Researcher: The target is a glutathione S-transferase from Actinomycetes, possibly just one domain of it: MHLCTTEEWDEALAAGERRPPSLSEAGFVHLSAPGQVHLPANRLYAGRCDMLLLWCDPDALGAEILWEPGVPGDPEAMRFPHLYGPLPAAAVTEVTSYAPGDDGRFPPIAQSST

The starting design is an 87-residue minibinder: RNYSDDEIERVLEENVEKVSSHMILLFRVFRETGKAEPYMARQIKSRMKYRFPESIFKEFERRSERRGGDNVAGLFDVVVEILLELQ

In silico complex, binder last:
């Protein structure tokens, strides 16, 4: 999944794709698994109430997805999926609101795993 | 070869608007650990691709191939060489 604001998603729909600043700054788009998305949300977007979770079909993303350290030097256990290209709007299958809980922290997203 | 680690870091820091703090962090991790992880080469190349004009990226690719293609130290040497030419 991918984090962005409602305004950023509106722009992506109009353009057909999302090119977040990380694409030019680091060379990839940040993605997260549901169980880890609260980590970047709390680090980067503390206090925001206009965030969205963009649920993506990996087969529709159209670029390589590689699991790498979230930040250079992070340990093996802190790997995140990195998309090495822009994020197509058509790859987004579901959009949900994501906001801090009563304690001011973005909660973990429960993934039904079988 | 052929820039020292201090020279590379200084040139990257002087050009942070062009290379971003991400590139500087990649170099610092590479310098500190002494290990060339595969993600480092990928991120250097992709960063050059998405930030710089195509002509500069093509020149980066051409020089990098002559230095072993995926050699992290060589990639940083080529980045510094190009940054100095742009000044």
């Amino acid at each position: 999944m991918h984090l962005c604001t409602t305004e950023e998603w509106d722009e992506a729909l109009a353009a057909g794709e999302r090119r977040p600043p990380s694409l030019s700054e680091a060379g990839f788009v940040h993605l997260s698994a549901p169980g880890q998305v609260h980590l970047p949300a709390n680090r980067l977007y503390a206090g925001r109430c206009d965030m969205l979770l963009l649920w993506c079909d990996p087969d529709a993303l159209g670029a390589e997805i590689l699991w790498e350290p979230g930040v250079p030097g992070d340990p093996e256990a802190m790997r995140f999926p990195h998309l090495y290209g822009p994020l197509p709007a058509a790859a987004v299958t579901e959009v949900t609101s994501y906001a801090p809980g009563d304690d001011g922290r973005f909660p973990p997203i429960a993934q039904s795993s079988t | 070869r052929n820039y020292s680690d201090d020279e590379i870091e200084r040139v990257l820091e002087e050009n942070v608007e062009k290379v971003s703090s991400h590139m500087i962090l990649l170099f610092r991790v590479f310098r500190e650990t002494g290990k060339a992880e595969p993600y480092m080469a990928r991120q250097i190349k992709s960063r050059m691709k998405y930030r710089f004009p195509e002509s500069i990226f093509k020149e980066f690719e051409r020089r990098s191939e002559r230095r072993g293609g995926d050699n992290v130290a060589g990639l940083f040497d080529v980045v510094v060489e190009i940054l100095l030419e742009l000044q």

Where do they meet?

Modeller: The structures are predicted, and every binding outcome is computed from them rather than measured. The binder covers the target's helical stretch L23 to A26, the adjoining G27 and F28, strand residues L66, E68 and P69, and loop residues P72, G73 and Y84. Binder helix 3 supplies Y39, R42, Q43, S46, R47 and Y50. Its helix 2 lies against target P72, and its loop residue S20 meets target E25.

Researcher: In the first trial, is R47I bad news for binding?

Modeller: No, it's very good news: predicted binding is far better. In binder helix 3, R47 lies against target S24, E25 and A26 and hydrogen-bonds to the backbone of the first two. Isoleucine touches only A26, but contacts appear around it. Binder S21 makes a backbone hydrogen bond to target E25, binder H22 rests against E25, and binder R51 bonds to the backbone of target S24. I infer that a nonpolar side chain suits the alanine's methyl group and lets neighbours take over the polar contacts. R47I is carried forward as the running best.

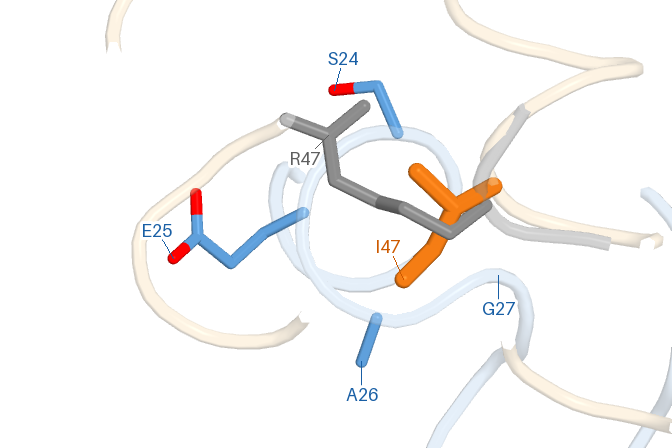
R47I beside target S24, E25, A26 and G27, with the old side chain gray, the new one orange and target residues blue. Throughout, dashed lines are the polar contacts of just the one model drawn; a bond that most other predictions lack is treated as absent in the text.

Researcher: Is the L25A variant a stronger or weaker binder than the running best?

Modeller: Neither, it's predicted to be about on par. Leucine in binder helix 2 leans on target P72, which the shorter alanine hardly reaches. That hydrophobic contact seems dispensable, but with no gain from the mutation, L25 stays.

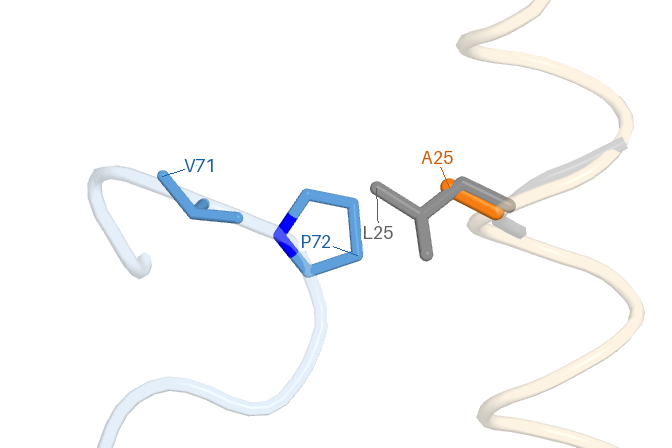
L25A beside target V71 and P72.

Researcher: Is the Y39W variant going to bind the target worse?

Modeller: Yes, worse in the prediction. Both rings, projecting from binder helix 3, contact target E68, P69 and P72, but only tyrosine hydrogen-bonds to the backbone of target G73. Tryptophan has no hydroxyl, and its larger surface apparently doesn't make up for the missing bond. Y39 stays.

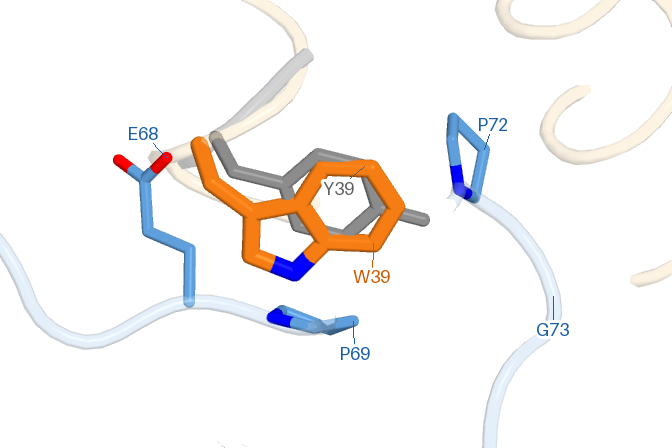
Y39W with target E68, P69, P72 and G73.

Researcher: Claim: the Q43L variant is a better binder than the running best. Agree or disagree?

Modeller: Disagree; it's predicted to bind far worse. In the running best, Q43 of binder helix 3 sits against target F28 and Y84 and hydrogen-bonds to target E68 and Y84. Leucine's side chain can form neither bond, and may leave those polar groups unpartnered. The variant has no reliable modelled placement on the target, so this is an inference from what glutamine does. The mutation is dropped.

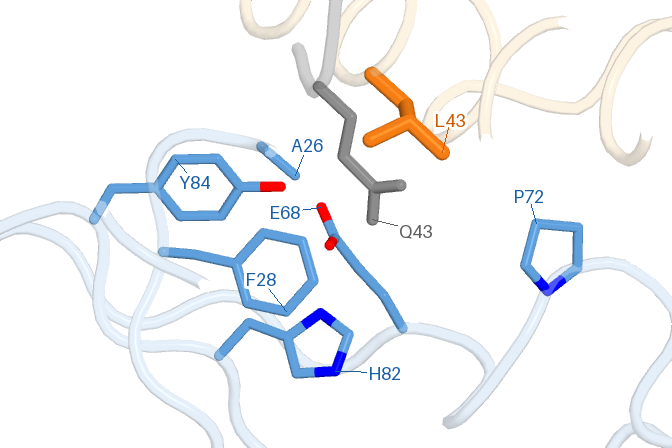
Q43L with target residues including F28, E68 and Y84.

Researcher: What happens to binding if we go with Q43I?

Modeller: Predicted binding gets much weaker, and again no bound arrangement can be trusted. Isoleucine branches closer to the backbone than leucine, but it too lacks the amide that bonds to target E68 and Y84. Hydrophobic bulk of either shape seems insufficient despite the aromatic neighbours, and Q43 stays.

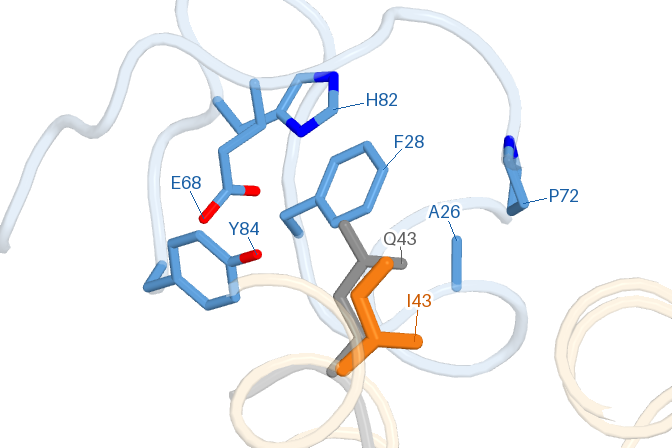
Q43I among target F28, E68, H82 and Y84.

Researcher: Does R51H improve binding to the target?

Modeller: No, it makes predicted binding worse. At this position in binder helix 3, histidine touches target S24 and hydrogen-bonds to its backbone, just as arginine does. Nearby, target E25 gains a contact with binder I47 and loses its hydrogen bond with the backbone of binder S21. These small shifts don't clearly explain the decline. R51 stays.

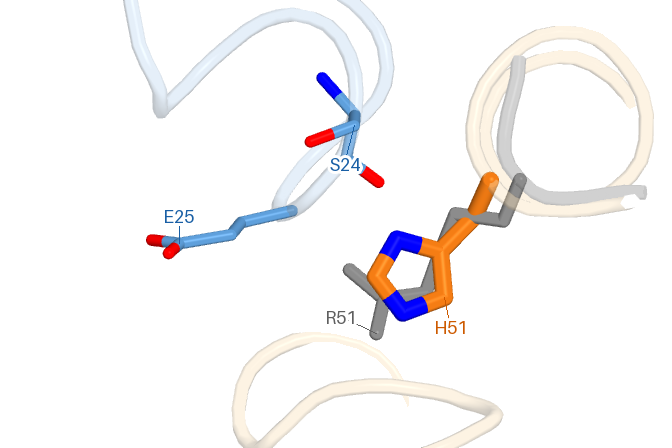
R51H next to target S24 and E25.

Researcher: Is Y50L bad news for binding?

Modeller: No, neither good nor bad, as modelled. Tyrosine in binder helix 3 rests on target L23, and leucine keeps that contact while adding target G27. An aliphatic side chain seems to serve as well as the ring against the target's leucine. The running best is unchanged.

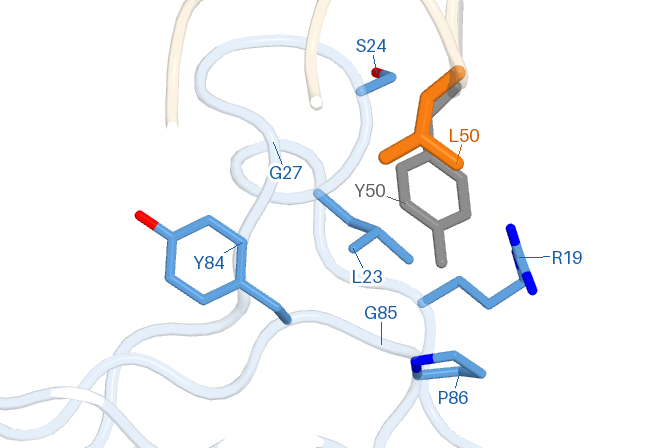
Y50L with target residues including L23, G27 and P86.

Researcher: Is Y50V stronger or weaker than the running best?

Modeller: Neither, its expected binding is about level. Valine trades the contact with target L23 for one with G27. Binder S46 gains a hydrogen bond to the backbone of target A26. Target E25 picks up binder R51 but loses its bond to binder S21 and its packing with binder H22, while binder R42 leaves target Y84. The gains and losses may offset each other, and Y50 stays.

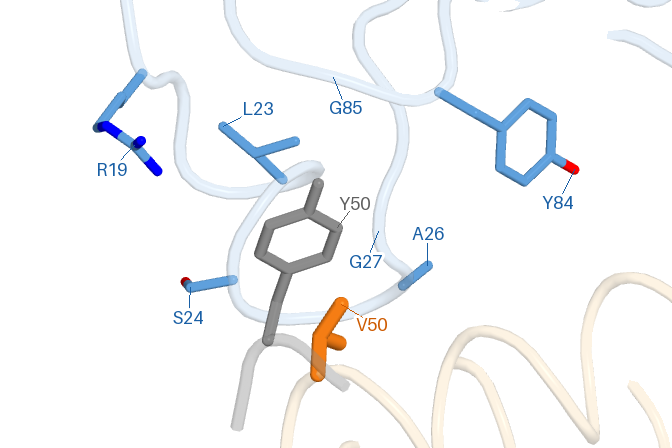
Y50V with target residues including L23, A26, G27 and Y84.

Researcher: Is the G74A variant going to bind worse?

Modeller: No, about equally, by prediction. Position 74 is in binder helix 5, where neither glycine nor alanine makes a lasting contact with the target. Alanine generally favors helices more than glycine does, but no benefit shows here, and the mutation isn't kept.

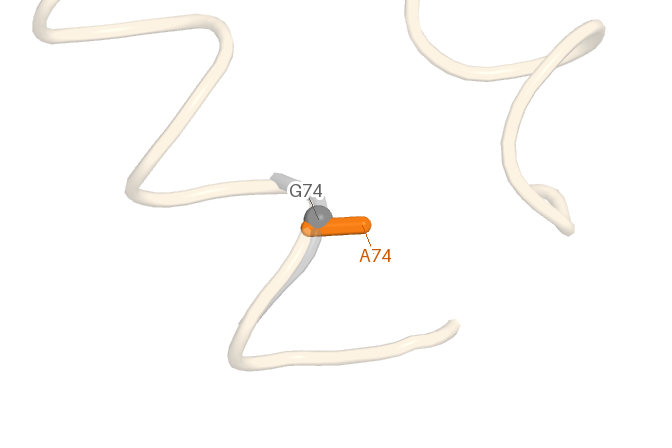
G74A, with no target residue near enough to be drawn.

Researcher: Claim: Y39R binds better than the running best. Agree or disagree?

Modeller: Disagree; computed binding is about equal. Arginine keeps tyrosine's contacts with target E68, P69 and P72, and hydrogen-bonds to the target backbone at P69 and V71 instead of G73. Binder Y50 gains target G85 and P86, while binder H22 and L26 lose target P72, and binder V29 loses target G73. Taken with the tryptophan trial, this suggests that position 39 needs both packing and a hydrogen bond to this stretch of backbone. Y39 stays.

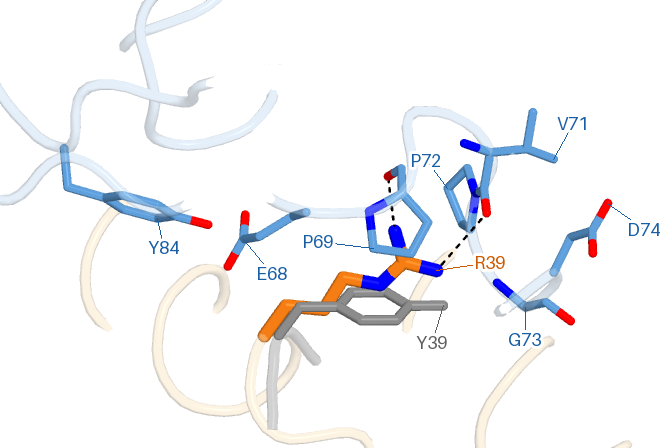
Y39R with target residues including E68, P69, V71, P72 and G73.

Researcher: What happens to binding with S55E?

Modeller: Nothing really; the prediction is roughly unchanged. Neither serine nor glutamate at this spot in binder helix 4 consistently reaches the target, so the added negative charge probably has little to act on. It isn't carried forward.

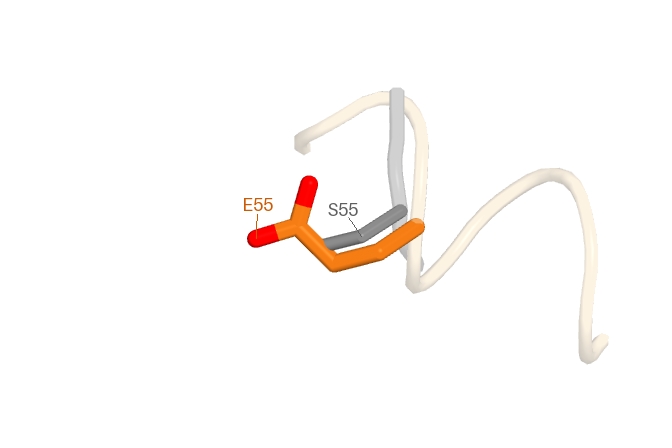
S55E, with no target residue close enough to appear.

Researcher: Does S20T improve binding?

Modeller: No, it's predicted to be roughly neutral. Threonine keeps a small hydroxyl side chain in this binder loop and, like serine, touches target E25 and hydrogen-bonds to its backbone. Hydrogen bonds from binder S21 to target E25 and from binder R51 to target S24 disappear, which suggests that neither is essential. S20 stays.

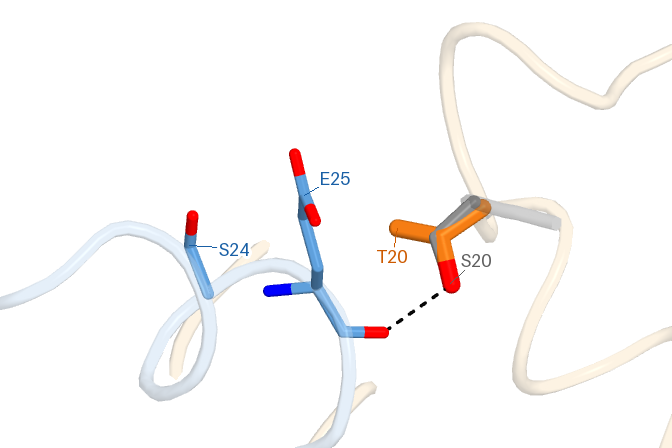
S20T beside target S24 and E25.

Researcher: Would I47M be bad news for binding?

Modeller: No, neither good nor bad in the prediction. The longer methionine keeps isoleucine's contact with target A26 and also reaches E25. That glutamate loses its bond to binder S21 and its packing with binder H22, and binder R42 moves its salt bridge from target E68 to E64. Both nonpolar residues seem to suit position 47 better than the original arginine. I47 remains.

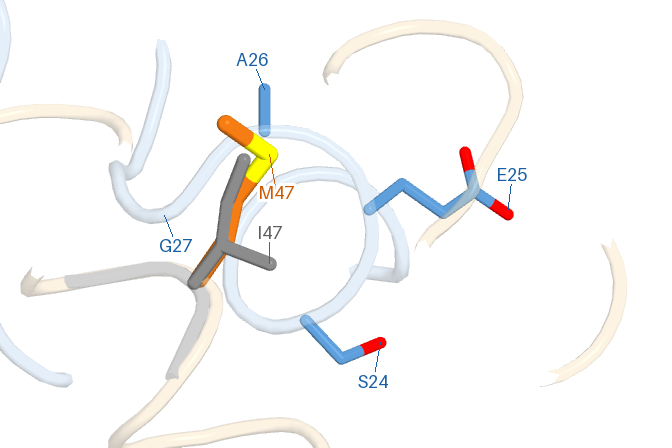
I47M beside target S24, E25, A26 and G27.

Researcher: Is S20Y a stronger or weaker binder than the running best?

Modeller: Weaker, by a large predicted margin. Tyrosine still touches target E25 but lacks serine's hydrogen bond to its backbone. E25 also loses its bond to binder S21 and its packing with binder H22, and binder R51 no longer bonds to target S24. Since the threonine variant tolerates the same S21 and R51 losses, the likelier causes are the missing bond at position 20 and a ring too bulky for a close approach. S20 stays.

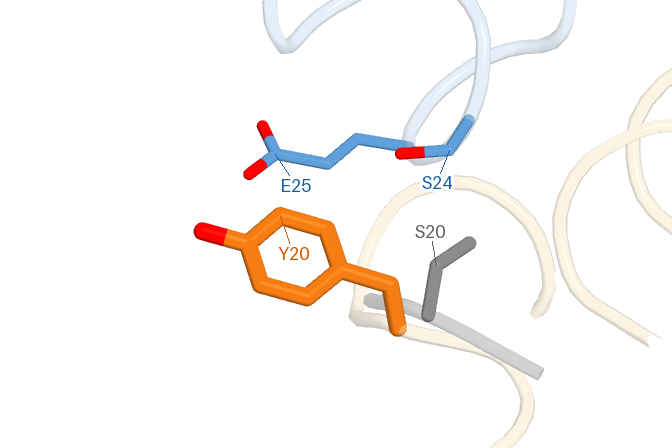
S20Y beside target S24 and E25.

Researcher: Is the R51K variant going to bind the target worse?

Modeller: No, it's expected to bind about equally. Lysine still touches target S24, but exchanges arginine's hydrogen bond to that backbone for a salt bridge with target E25. Binder I47 also gains target E25, and binder Y50 gains target S24. With histidine faring worse, a long, positively charged side chain may be what suits this spot beside the glutamate. The running best keeps R51.

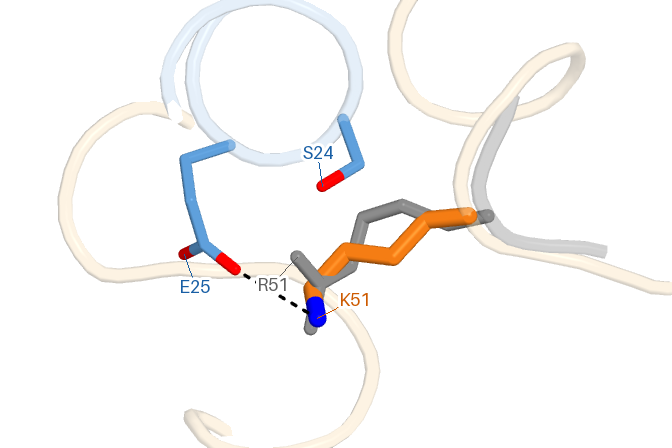
R51K next to target S24 and E25.

Researcher: Claim: Q43K is a better binder than the running best. Agree or disagree?

Modeller: Disagree; its predicted binding is far worse, with no dependable placement on the target. Lysine could in principle pair with target E68, but its charged tip only donates hydrogen bonds, whereas glutamine's neutral amide both donates and accepts. Together with leucine and isoleucine, it suggests that the space by target F28, E68 and Y84 needs that amide's shape and bonding pattern. Q43 stays.

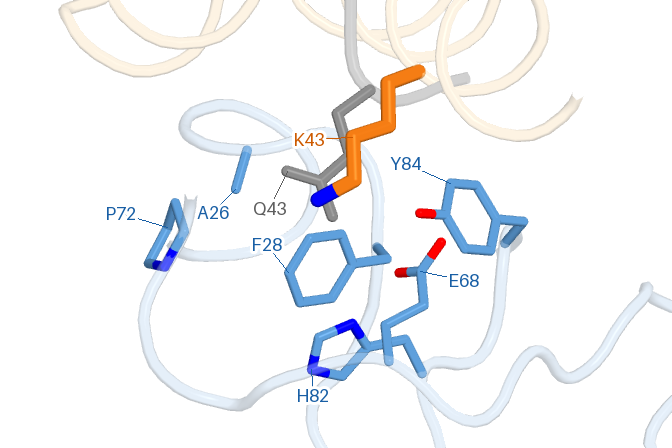
Q43K with target residues including F28, E68 and Y84.

Researcher: What happens to binding if we go with H22Y?

Modeller: It improves in the prediction. In binder helix 2, tyrosine keeps histidine's backbone hydrogen bond to target E25 and lies against the same target residues, E25, A26 and P72. Elsewhere, binder Y50 gains target P86 and binder L26 loses target P72. The larger ring may fill the space more snugly, though the contacts alone don't establish why it helps. H22Y joins R47I in the running best.

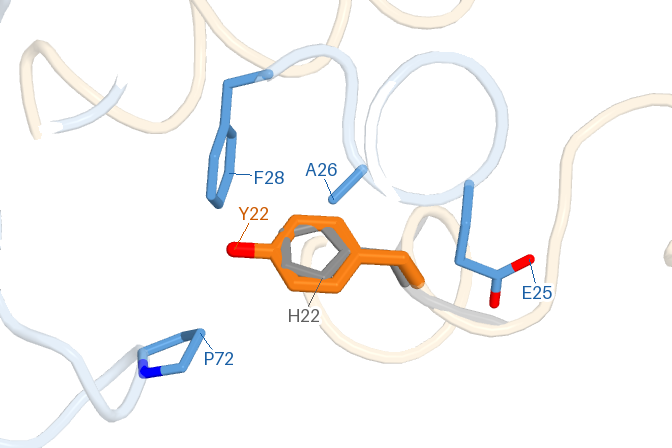
H22Y with target E25, A26, F28 and P72.

Researcher: Which design is best overall?

Modeller: The one carrying R47I and H22Y, which has a confidently modelled interface and far better predicted binding than the start: RNYSDDEIERVLEENVEKVSSYMILLFRVFRETGKAEPYMARQIKSIMKYRFPESIFKEFERRSERRGGDNVAGLFDVVVEILLELQ

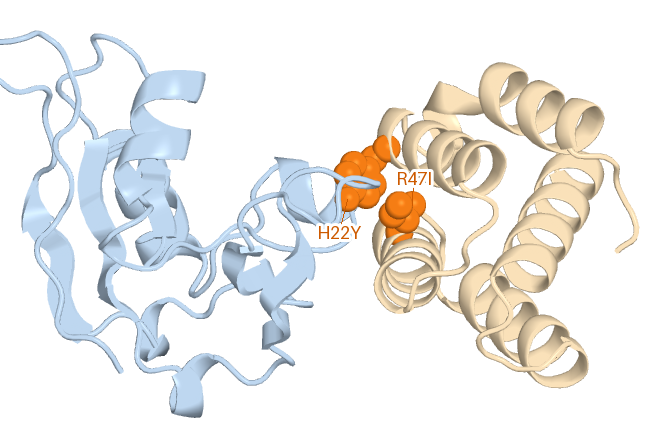
The whole final complex, with the target pale blue, the binder pale orange and the side chains changed by R47I and H22Y as orange spheres.

Researcher: What does this target want from a binder?

Modeller: The predictions favor an interface built on binder helix 3, with glutamine at 43 bonding to target E68 and Y84. They favor nonpolar isoleucine or methionine at 47 against target A26, tyrosine or arginine at 39 bonding to the backbone around target P72, and arginine or lysine at 51 by target S24. Outside that helix, they favor a small hydroxyl residue at binder position 20 and tyrosine over histidine at 22. Binder R42 forms a salt bridge with target E68, and binder S46 bonds to the backbone of target G27, though no trial tests either.

Binder positions 25, 50, 55 and 74 tolerate the mutations tried without gaining from them. The binder choices predicted to be costly are leucine, isoleucine or lysine at 43, tyrosine at 20 and arginine at 47, and to a lesser degree tryptophan at 39 and histidine at 51.